# Side-chain replacements in a minibinder directed at ribonuclease VapC

The starting design was an 82-residue helical minibinder modelled against ribonuclease VapC from a Candidatus Bathyarchaeota archaeon. All structures and binding effects described here were computed, not measured.

Target sequence: MQTVILDSNILVKLVANEPGSDEVRKHIEALLEGGSDLYTVDLALLEALNALWKHAKLSGDLDESEALNASEDLIQIYTRLNILESKMLYREVLELALSLNITVYDALYIAATRKLGAKLYTADRRLRDIASRYVIMLET

Starting binder sequence: MASFLDFLSSEEVREFDTIIIKYYLILRRSDLSDDEIEEEIRKFLKKNEERIKEFAKIAAESGDDSEDEKFLRLLVELLERQ

The predicted pose of the binder on its target:
Amino acid sequence: MQTVILDSNILVKLVANEPGSDEVRKHIEALLEGGSDLYTVDLALLEALNALWKHAKLSGDLDESEALNASEDLIQIYTRLNILESKMLYREVLELALSLNITVYDALYIAATRKLGAKLYTADRRLRDIASRYVIMLET
Amino acid sequence: MASFLDFLSSEEVREFDTIIIKYYLILRRSDLSDDEIEEEIRKFLKKNEERIKEFAKIAAESGDDSEDEKFLRLLVELLERQ
């Protein structure tokens, strides 16, 4: 049994049609079949909601009703994940952000991954490049 | 108010969570038509029928009216339409 931390961009790909979304959905299904424990952080919900907002108001590939429907599916999936609260990680998050000169938002995912001895699953190449120096990344 | 999930083992909770996640993964298939998604949902529910009905029985016996219990009722209703 392995533990995987999902970045918000993975959550968005589960409920929106972005490049790679079908691959992510298949990968998440495989992780569930393998008995993996799926985690995310409390911040990830707001980041994913913000991404849906961008799909509706900036890209225009979703209308507002479609973005709201996606948010309903998002909360149903999110509720079934194990959630690490940022308040329980706050000290390591700030220590990492300061020492590595990265944002606290990136540091939160790194800290959560370290705490659980997990693997980090992200579709963000920038976060993957930063985090791979400090945590194990989920291979795709 | 307590959820019926409080009466389940950790493994049973994981099974319940997995069923819900997989249901939404099917709903979000972009490579399938609405009719194909409906058929995939039917097959998925049939494959898990015994487990879904077991959870629904526990939820009903606990008097739970949570969102989780309402979702289970939806799944059972869909199964019975098959």

The binder lay with its first helix across a largely helical face of the target. Binder Ile21, Tyr24 and Leu25 formed the middle of the interface, against a patch that included target Ile28, Leu32 and Ile77. Around them, binder Arg14, Lys22 and Arg28 formed salt bridges with target Asp37, Glu33 and Asp73, respectively, while binder Asp17 and Asp68 paired with target Arg80. Each trial made replacements in the parent, meaning the best design up to that point.

## Trial 1: D17Q and S30L

With D17Q and S30L in place, the binder was predicted to fall far short of the parent. Binder Asp17 had formed a salt bridge with target Arg80, and binder Ser30 a hydrogen bond with target Asp22. Glutamine lacks the charge and leucine the hydroxyl for these roles, but the variant could not be placed reliably, so its contacts were unknown.

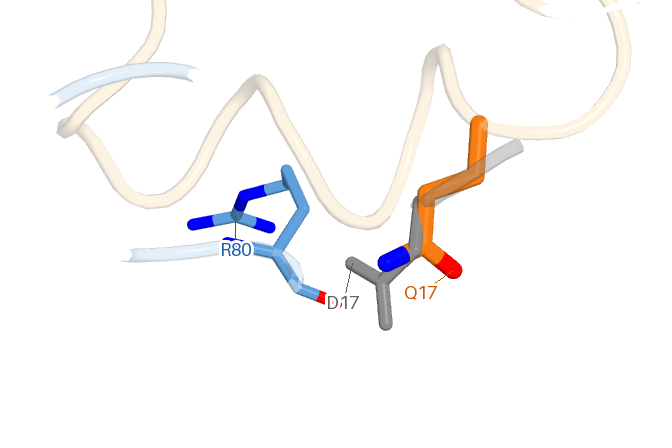
D17Q near target Arg80, with the variant overlaid on the parent's pose; old side chains are gray, new ones orange and target residues blue. These views use one predicted model apiece and draw its polar contacts as dashes; the text counts only contacts that most of the models share.

## Trial 2: R14V, I20Y and S30P

In the R14V, I20Y and S30P variant, the predicted interaction was greatly weakened, and no dependable pose emerged. Valine could not reproduce the salt bridge from binder Arg14 to target Asp37, nor proline the hydrogen bond from binder Ser30. Tyrosine also added bulk where binder Ile20 had met target Arg80.

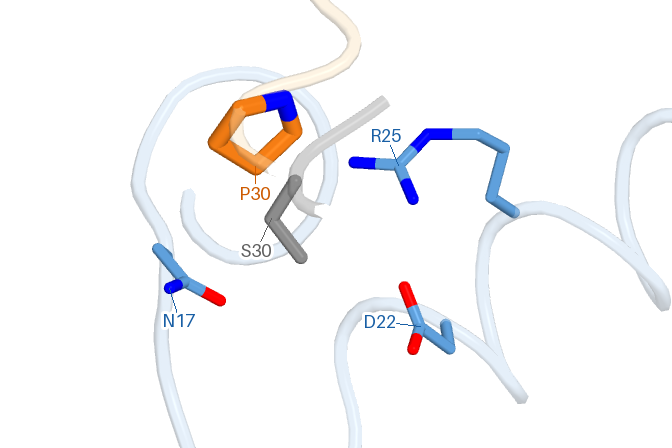
S30P with target Asn17, Asp22 and Arg25.

## Trial 3: I20L and D31N

With I20L and D31N, the modelled binder appeared to underperform the parent by a wide margin. Binder Leu20 still lay against target Arg80, and Asn31, in the binder's loop, removed a like-charge pairing with target Asp22. However, the pose shifted, and binder Lys22 and Arg28 lost their packing against target Glu33 and Ala70, respectively. The local changes did not explain so large a loss.

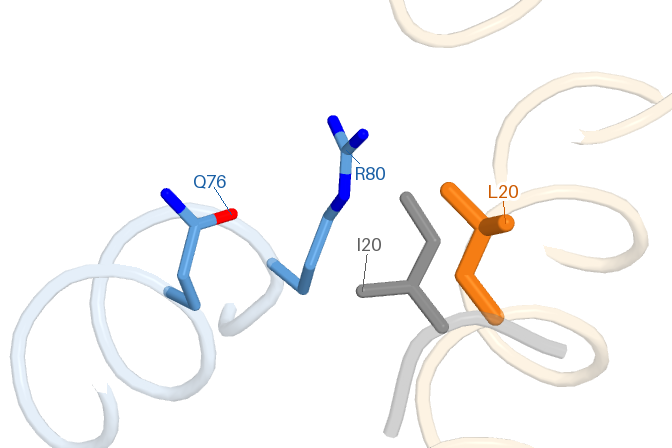
I20L with target Gln76 and Arg80.

## Trial 4: I20E, R28I and D31N

Together, I20E, R28I and D31N were predicted to be strongly unfavorable, and the variant's position was uncertain. Besides pairing with target Asp73, binder Arg28 had hydrogen-bonded to the backbone of target Val15. Isoleucine can do neither, a plausible cost, although the new charge at binder position 20 or its removal at 31 may also have mattered.

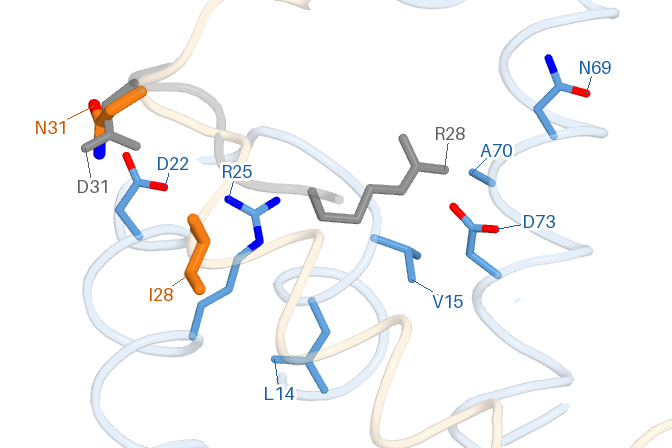
R28I and D31N overlaid on the parent's pose, with target Val15, Asp22, Arg25 and Asp73.

## Trial 5: Y24F and R28Y

Under Y24F and R28Y, predicted affinity went up. Binder Phe24 kept the tyrosine's packing against target Asp73, Gln76 and Ile77, suggesting that the ring sufficed there. Binder Tyr28 lay against target Val15 and Arg25 and hydrogen-bonded to target Asp73 in place of the salt bridge. Binder Phe16 also came to rest on target Arg80. Neither replacement could be credited alone, and both were carried forward.

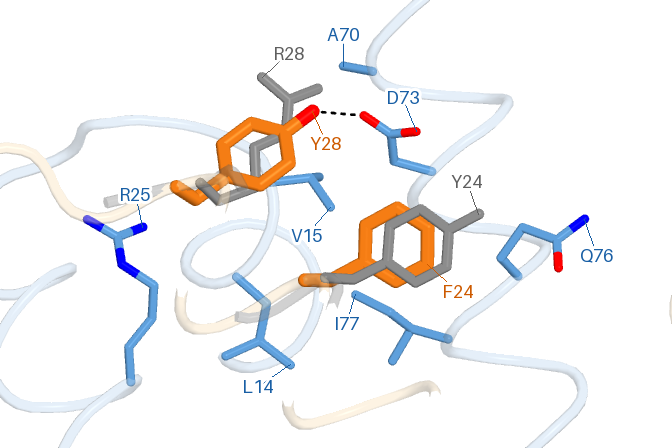
R28Y and Y24F with target Val15, Arg25, Asp73, Gln76 and Ile77.

## Trial 6: F16L and I20F

With F16L and I20F in place, the binder underperformed the parent in the prediction. Binder Leu16 only grazed target Arg80, whereas Phe20 maintained the contact made by isoleucine. Aromatic rings can stack against arginine, but a ring at position 20 apparently did not make up for losing the one at 16.

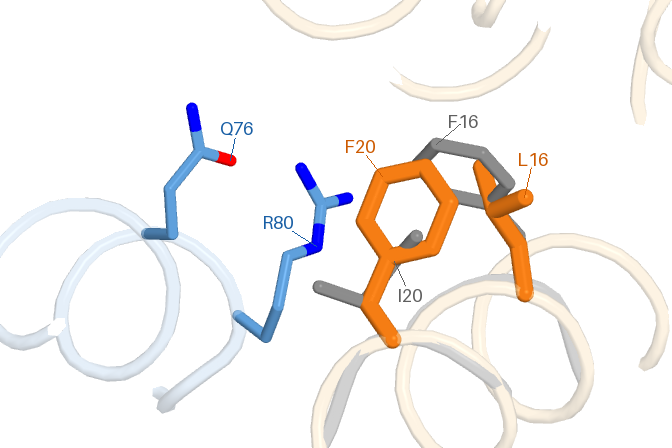
I20F and F16L with target Gln76 and Arg80.

## Trial 7: Y28F and D68N

In the Y28F and D68N variant, the computed interaction was much weaker. Without the hydroxyl, binder Phe28 lost the hydrogen bond to target Asp73, and it also left target Arg25. Asn68, in the binder's third helix, reduced a salt bridge with target Arg80 to a hydrogen bond, and binder Phe16 lost that arginine. Poorer pairing with either target charge could have contributed.

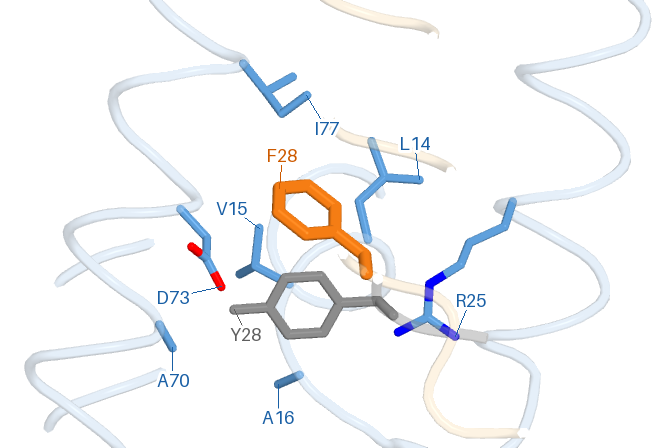
Y28F with target Val15, Arg25, Asp73 and Ile77.

## Trial 8: D17Q and S30P

With D17Q and S30P, the binder appeared in the model to trail the parent badly. Binder Gln17 scarcely reached target Arg80, and binder Pro30 rested against target Arg25, with no hydrogen bond to target Asp22. Binder Arg29 also came near target Arg25, a potentially repulsive pairing. As in trial 1, the effects of the two positions could not be separated.

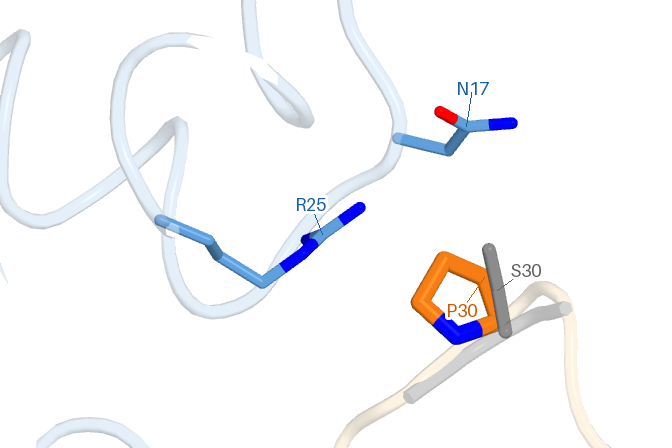
S30P with target Asn17 and Arg25, the parent overlaid on the variant's pose.

## Trial 9: I20Y, L27K and F71L

The combination of I20Y, L27K and F71L was predicted to be unfavorable. Binder Tyr20 stayed against target Arg80 and added a hydrogen bond to target Gln76. Binder Lys27 formed a salt bridge with target Asp73, which leucine had only brushed, while binder position 71 remained at the fringe of target Gln76. These added contacts did not account for the decline.

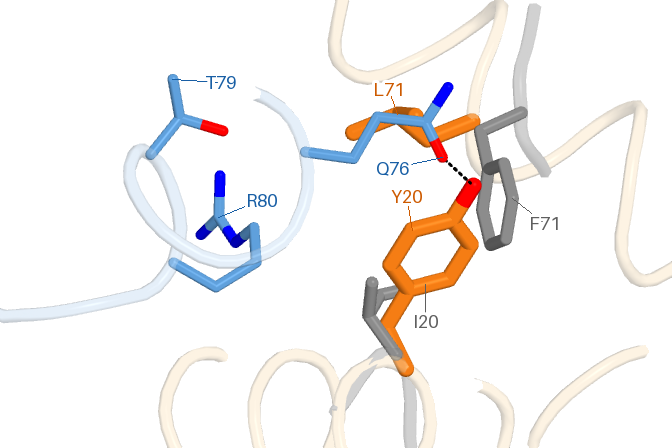
I20Y and F71L with target Gln76, Thr79 and Arg80.

## Trial 10: R14A, L25F and F71K

Under R14A, L25F and F71K, predicted affinity fell sharply, and no reliable complex was obtained. Alanine removed the charge that had paired with target Asp37, and lysine added one near target Gln76. Binder Leu25 had nestled among target Arg25, Ile28 and Glu29, where a rigid ring may have fitted poorly.

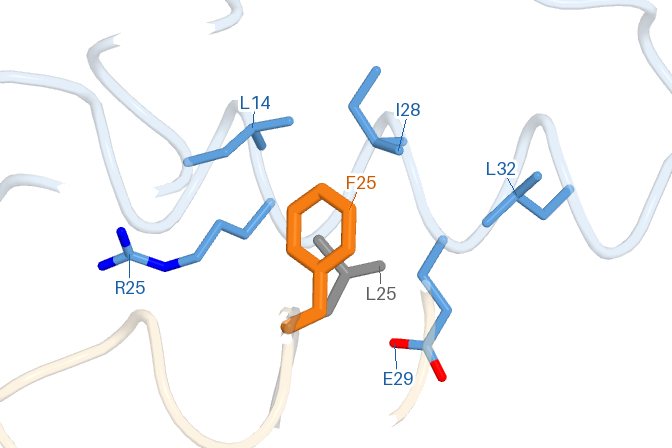
L25F overlaid on the parent's pose, with target Leu14, Arg25, Ile28, Glu29 and Leu32.

## Trial 11: R14K, I20V and F71M

With R14K, I20V and F71M in place, the binder was predicted to outperform the parent. Binder Lys14 kept the salt bridge with target Asp37 and added a hydrogen bond to the backbone of target Gly35. The smaller binder Val20 still met target Arg80, and the flexible binder Met71 settled against target Gln76. Binder Thr18 also gained contact with target Leu32. The gain belonged to the set, and all three replacements were carried forward.

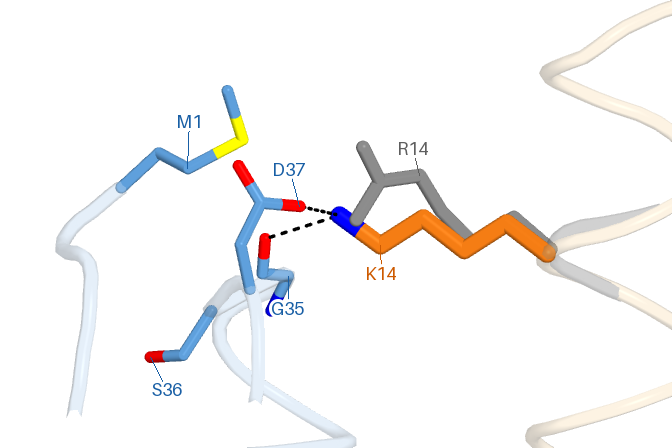
R14K with target Met1, Gly35, Ser36 and Asp37.

## Trial 12: K14R, F16Q and L27K

In the K14R, F16Q and L27K variant, the modelled interaction was weakened. The restored binder Arg14 hardly contacted target Asp37 and lost the bond to target Gly35. Binder Gln16 exchanged ring packing on target Arg80 for a hydrogen bond. These changes seemingly outweighed any benefit from the salt bridge between binder Lys27 and target Asp73.

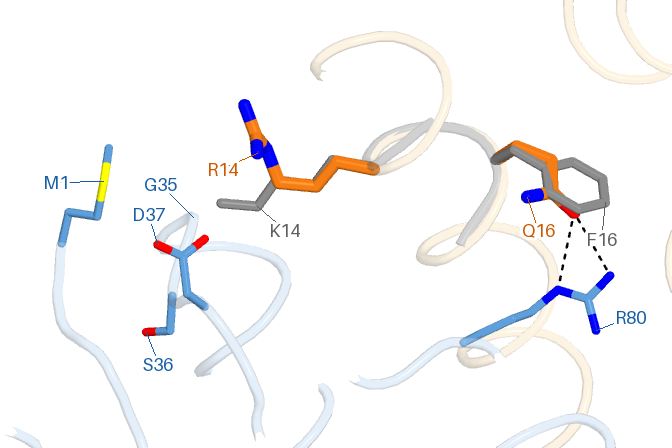
K14R and F16Q with target Gly35, Asp37 and Arg80.

## Trial 13: F16V and L27H

With F16V and L27H, the binder appeared to bind less well than the parent in the model. Binder Val16 made no lasting contact with the target, and binder His27, like leucine, only skirted target Asp73. Binder Thr18 also left target Leu32. The result again suggested a role for the Phe16 ring.

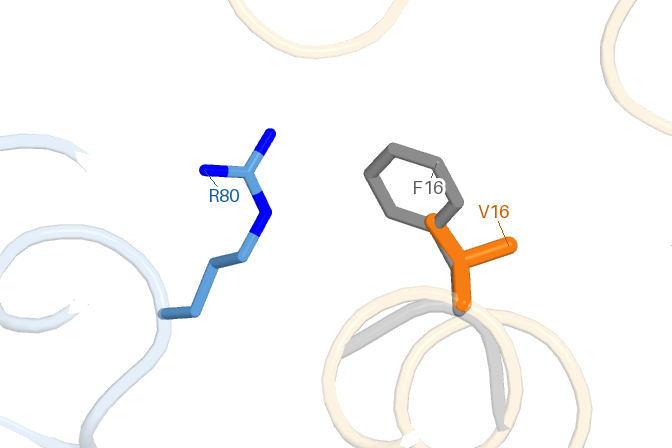
F16V with target Arg80.

## Trial 14: F24M and L25H

Jointly, F24M and L25H were computed to be highly unfavorable. Binder Met24 retained target Asp73 but lost target Gln76 and Ile77. Binder His25 hydrogen-bonded to target Glu29, yet placed a polar ring beside the nonpolar target Leu14 and Ile28. Binder Lys14, Phe16 and Lys22 each lost a contact too, suggesting that disturbing the center affected the helix more widely.

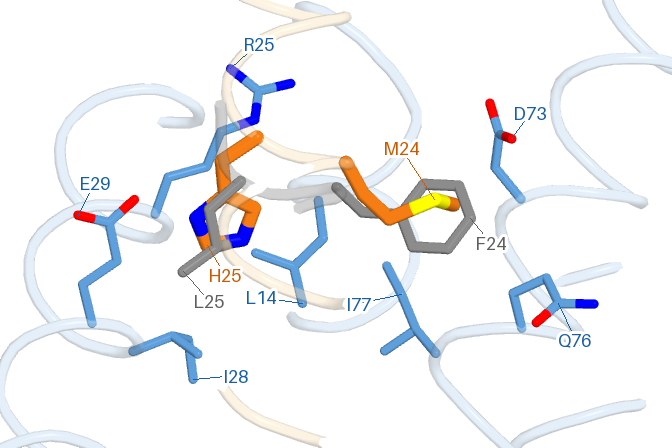
L25H and F24M with target Leu14, Ile28, Glu29, Asp73, Gln76 and Ile77.

## Trial 15: I21M, K22V and M71T

Under I21M, K22V and M71T, predicted affinity held about steady, and the parent was retained. Binder Met21 kept target Leu32 and Arg80 and extended to target Ile77. Binder Val22 gave up the salt bridge with target Glu33 but lay against target Glu29 and Leu32, while binder Thr71 largely withdrew from target Gln76. New packing may have offset the losses, which included the contact of binder Phe16.

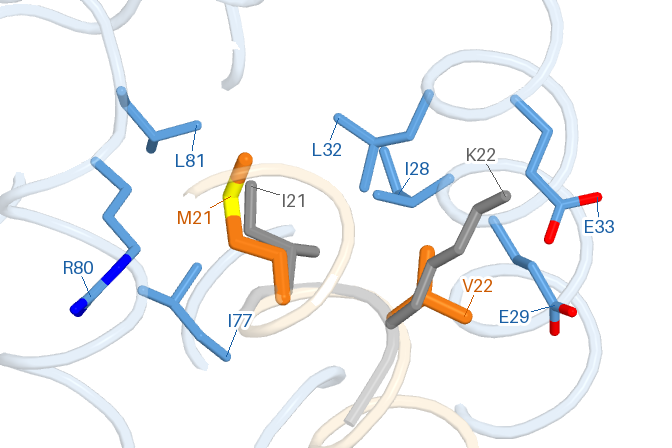
I21M and K22V with target Glu29, Leu32, Glu33, Ile77 and Arg80.

## Trial 16: D17N, F24A and Y28E

With D17N, F24A and Y28E in place, the binder was predicted to perform far below the parent. Binder Asn17 hydrogen-bonded to target Arg80 without the salt bridge, and binder Ala24 retained only target Ile77. Binder Glu28 lost target Val15 and brought a negative charge near target Asp73. Each change was a plausible liability.

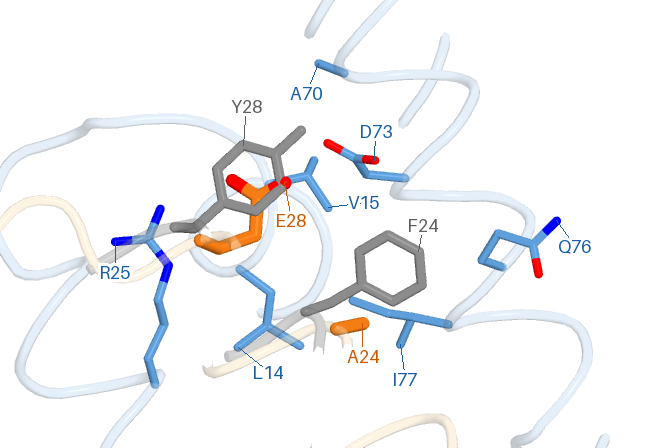
Y28E and F24A with target Val15, Arg25, Asp73, Gln76 and Ile77.

## Trial 17: L27K and Y28R

In the L27K and Y28R variant, the predicted interaction was strengthened. Binder Lys27 and Arg28 both formed salt bridges with target Asp73, and the arginine regained its hydrogen bond to the backbone of target Val15 and its packing against target Ala70. Positive charge around the aspartate probably helped, although Lys27 had not rescued trials 9 and 12, and Arg28 had been replaced during the gain in trial 5. Both replacements were carried forward.

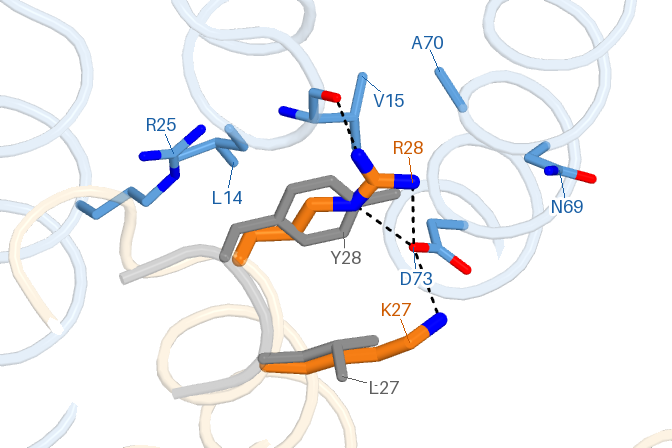
Y28R and L27K with target Val15, Arg25, Ala70 and Asp73.

## Trial 18: V13Q and R42G

With V13Q and R42G, the modelled binder appeared to roughly match the parent, which was kept. Neither position, in the binder's first and second helices, held a steady target contact before or after. Elsewhere, target Lys26 paired with binder Asp31 but also neared binder Arg29, giving attraction and repulsion that may have cancelled.

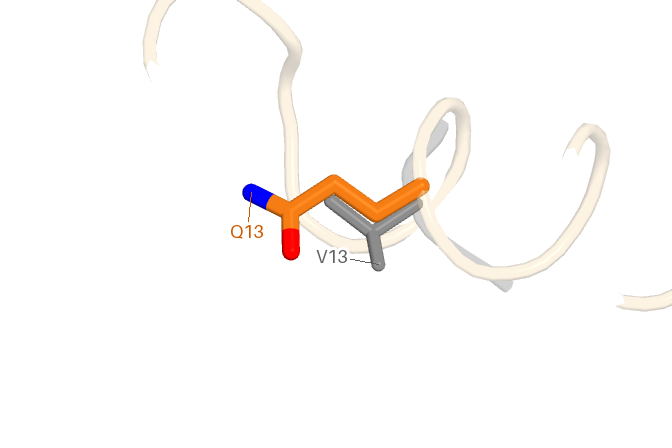
V13Q, with no target residue close enough to be drawn.

## Trial 19: D17Q, I21L and F24H

As a set, D17Q, I21L and F24H were predicted to be unfavorable. Binder Leu21 added packing against target Ile77 and Leu81, and binder His24 kept the phenylalanine's partners, though with a more polar ring. Binder Gln17 hydrogen-bonded to target Arg80 but lost the salt bridge, a likely contributor to the decline.

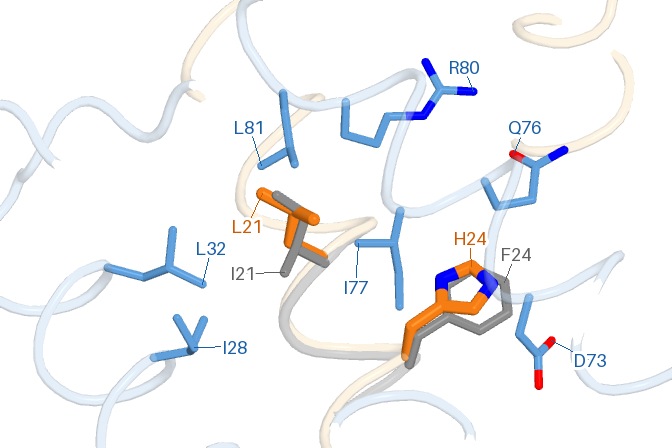
I21L and F24H with target Leu32, Gln76, Ile77, Arg80 and Leu81.

## The final design and the target's preferences

The best design came from trial 17 and differed from the start by R14K, I20V, Y24F, L27K and F71M. It was predicted to bind far better than the starting design, with a confidently modelled interface.

Final binder sequence: MASFLDFLSSEEVKEFDTIVIKYFLIKRRSDLSDDEIEEEIRKFLKKNEERIKEFAKIAAESGDDSEDEKMLRLLVELLERQ

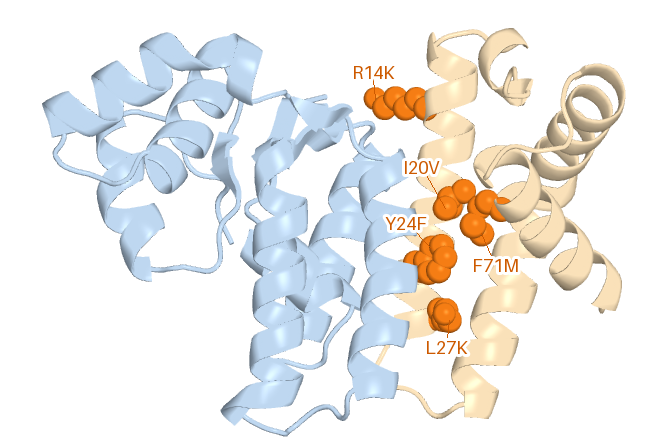
The final complex, with the target in pale blue, the binder in pale orange and side chains that differ from the start as orange spheres.

The predictions favored a nonpolar center on the binder's first helix: isoleucine or possibly methionine at 21 against target Leu32, phenylalanine at 24 against target Gln76 and Ile77, and leucine at 25 against target Leu14 and Ile28. Around target Arg80, they favored binder Asp17 and Asp68 for charge pairing, with Phe16 and a compact Val20 for packing. Toward the target's acidic residues, they favored binder Lys14 at Asp37, binder Lys27 and Arg28 at Asp73, and binder Ser30 as a hydrogen-bond donor to Asp22. Tyrosine, which could also bond to target Asp73, was a workable alternative at 28.

Changes to avoid, judging from the variants predicted to bind less well, were neutralizing binder Asp17, Asp31 or Asp68, removing the positive charge at 14, and replacing Phe16, Leu25 or Ser30. The same applied to larger residues at 20, nonaromatic or more polar ones at 24, and acidic or purely nonpolar ones at 28. Because every trial combined replacements, these preferences remained inferences, best supported where a pattern recurred.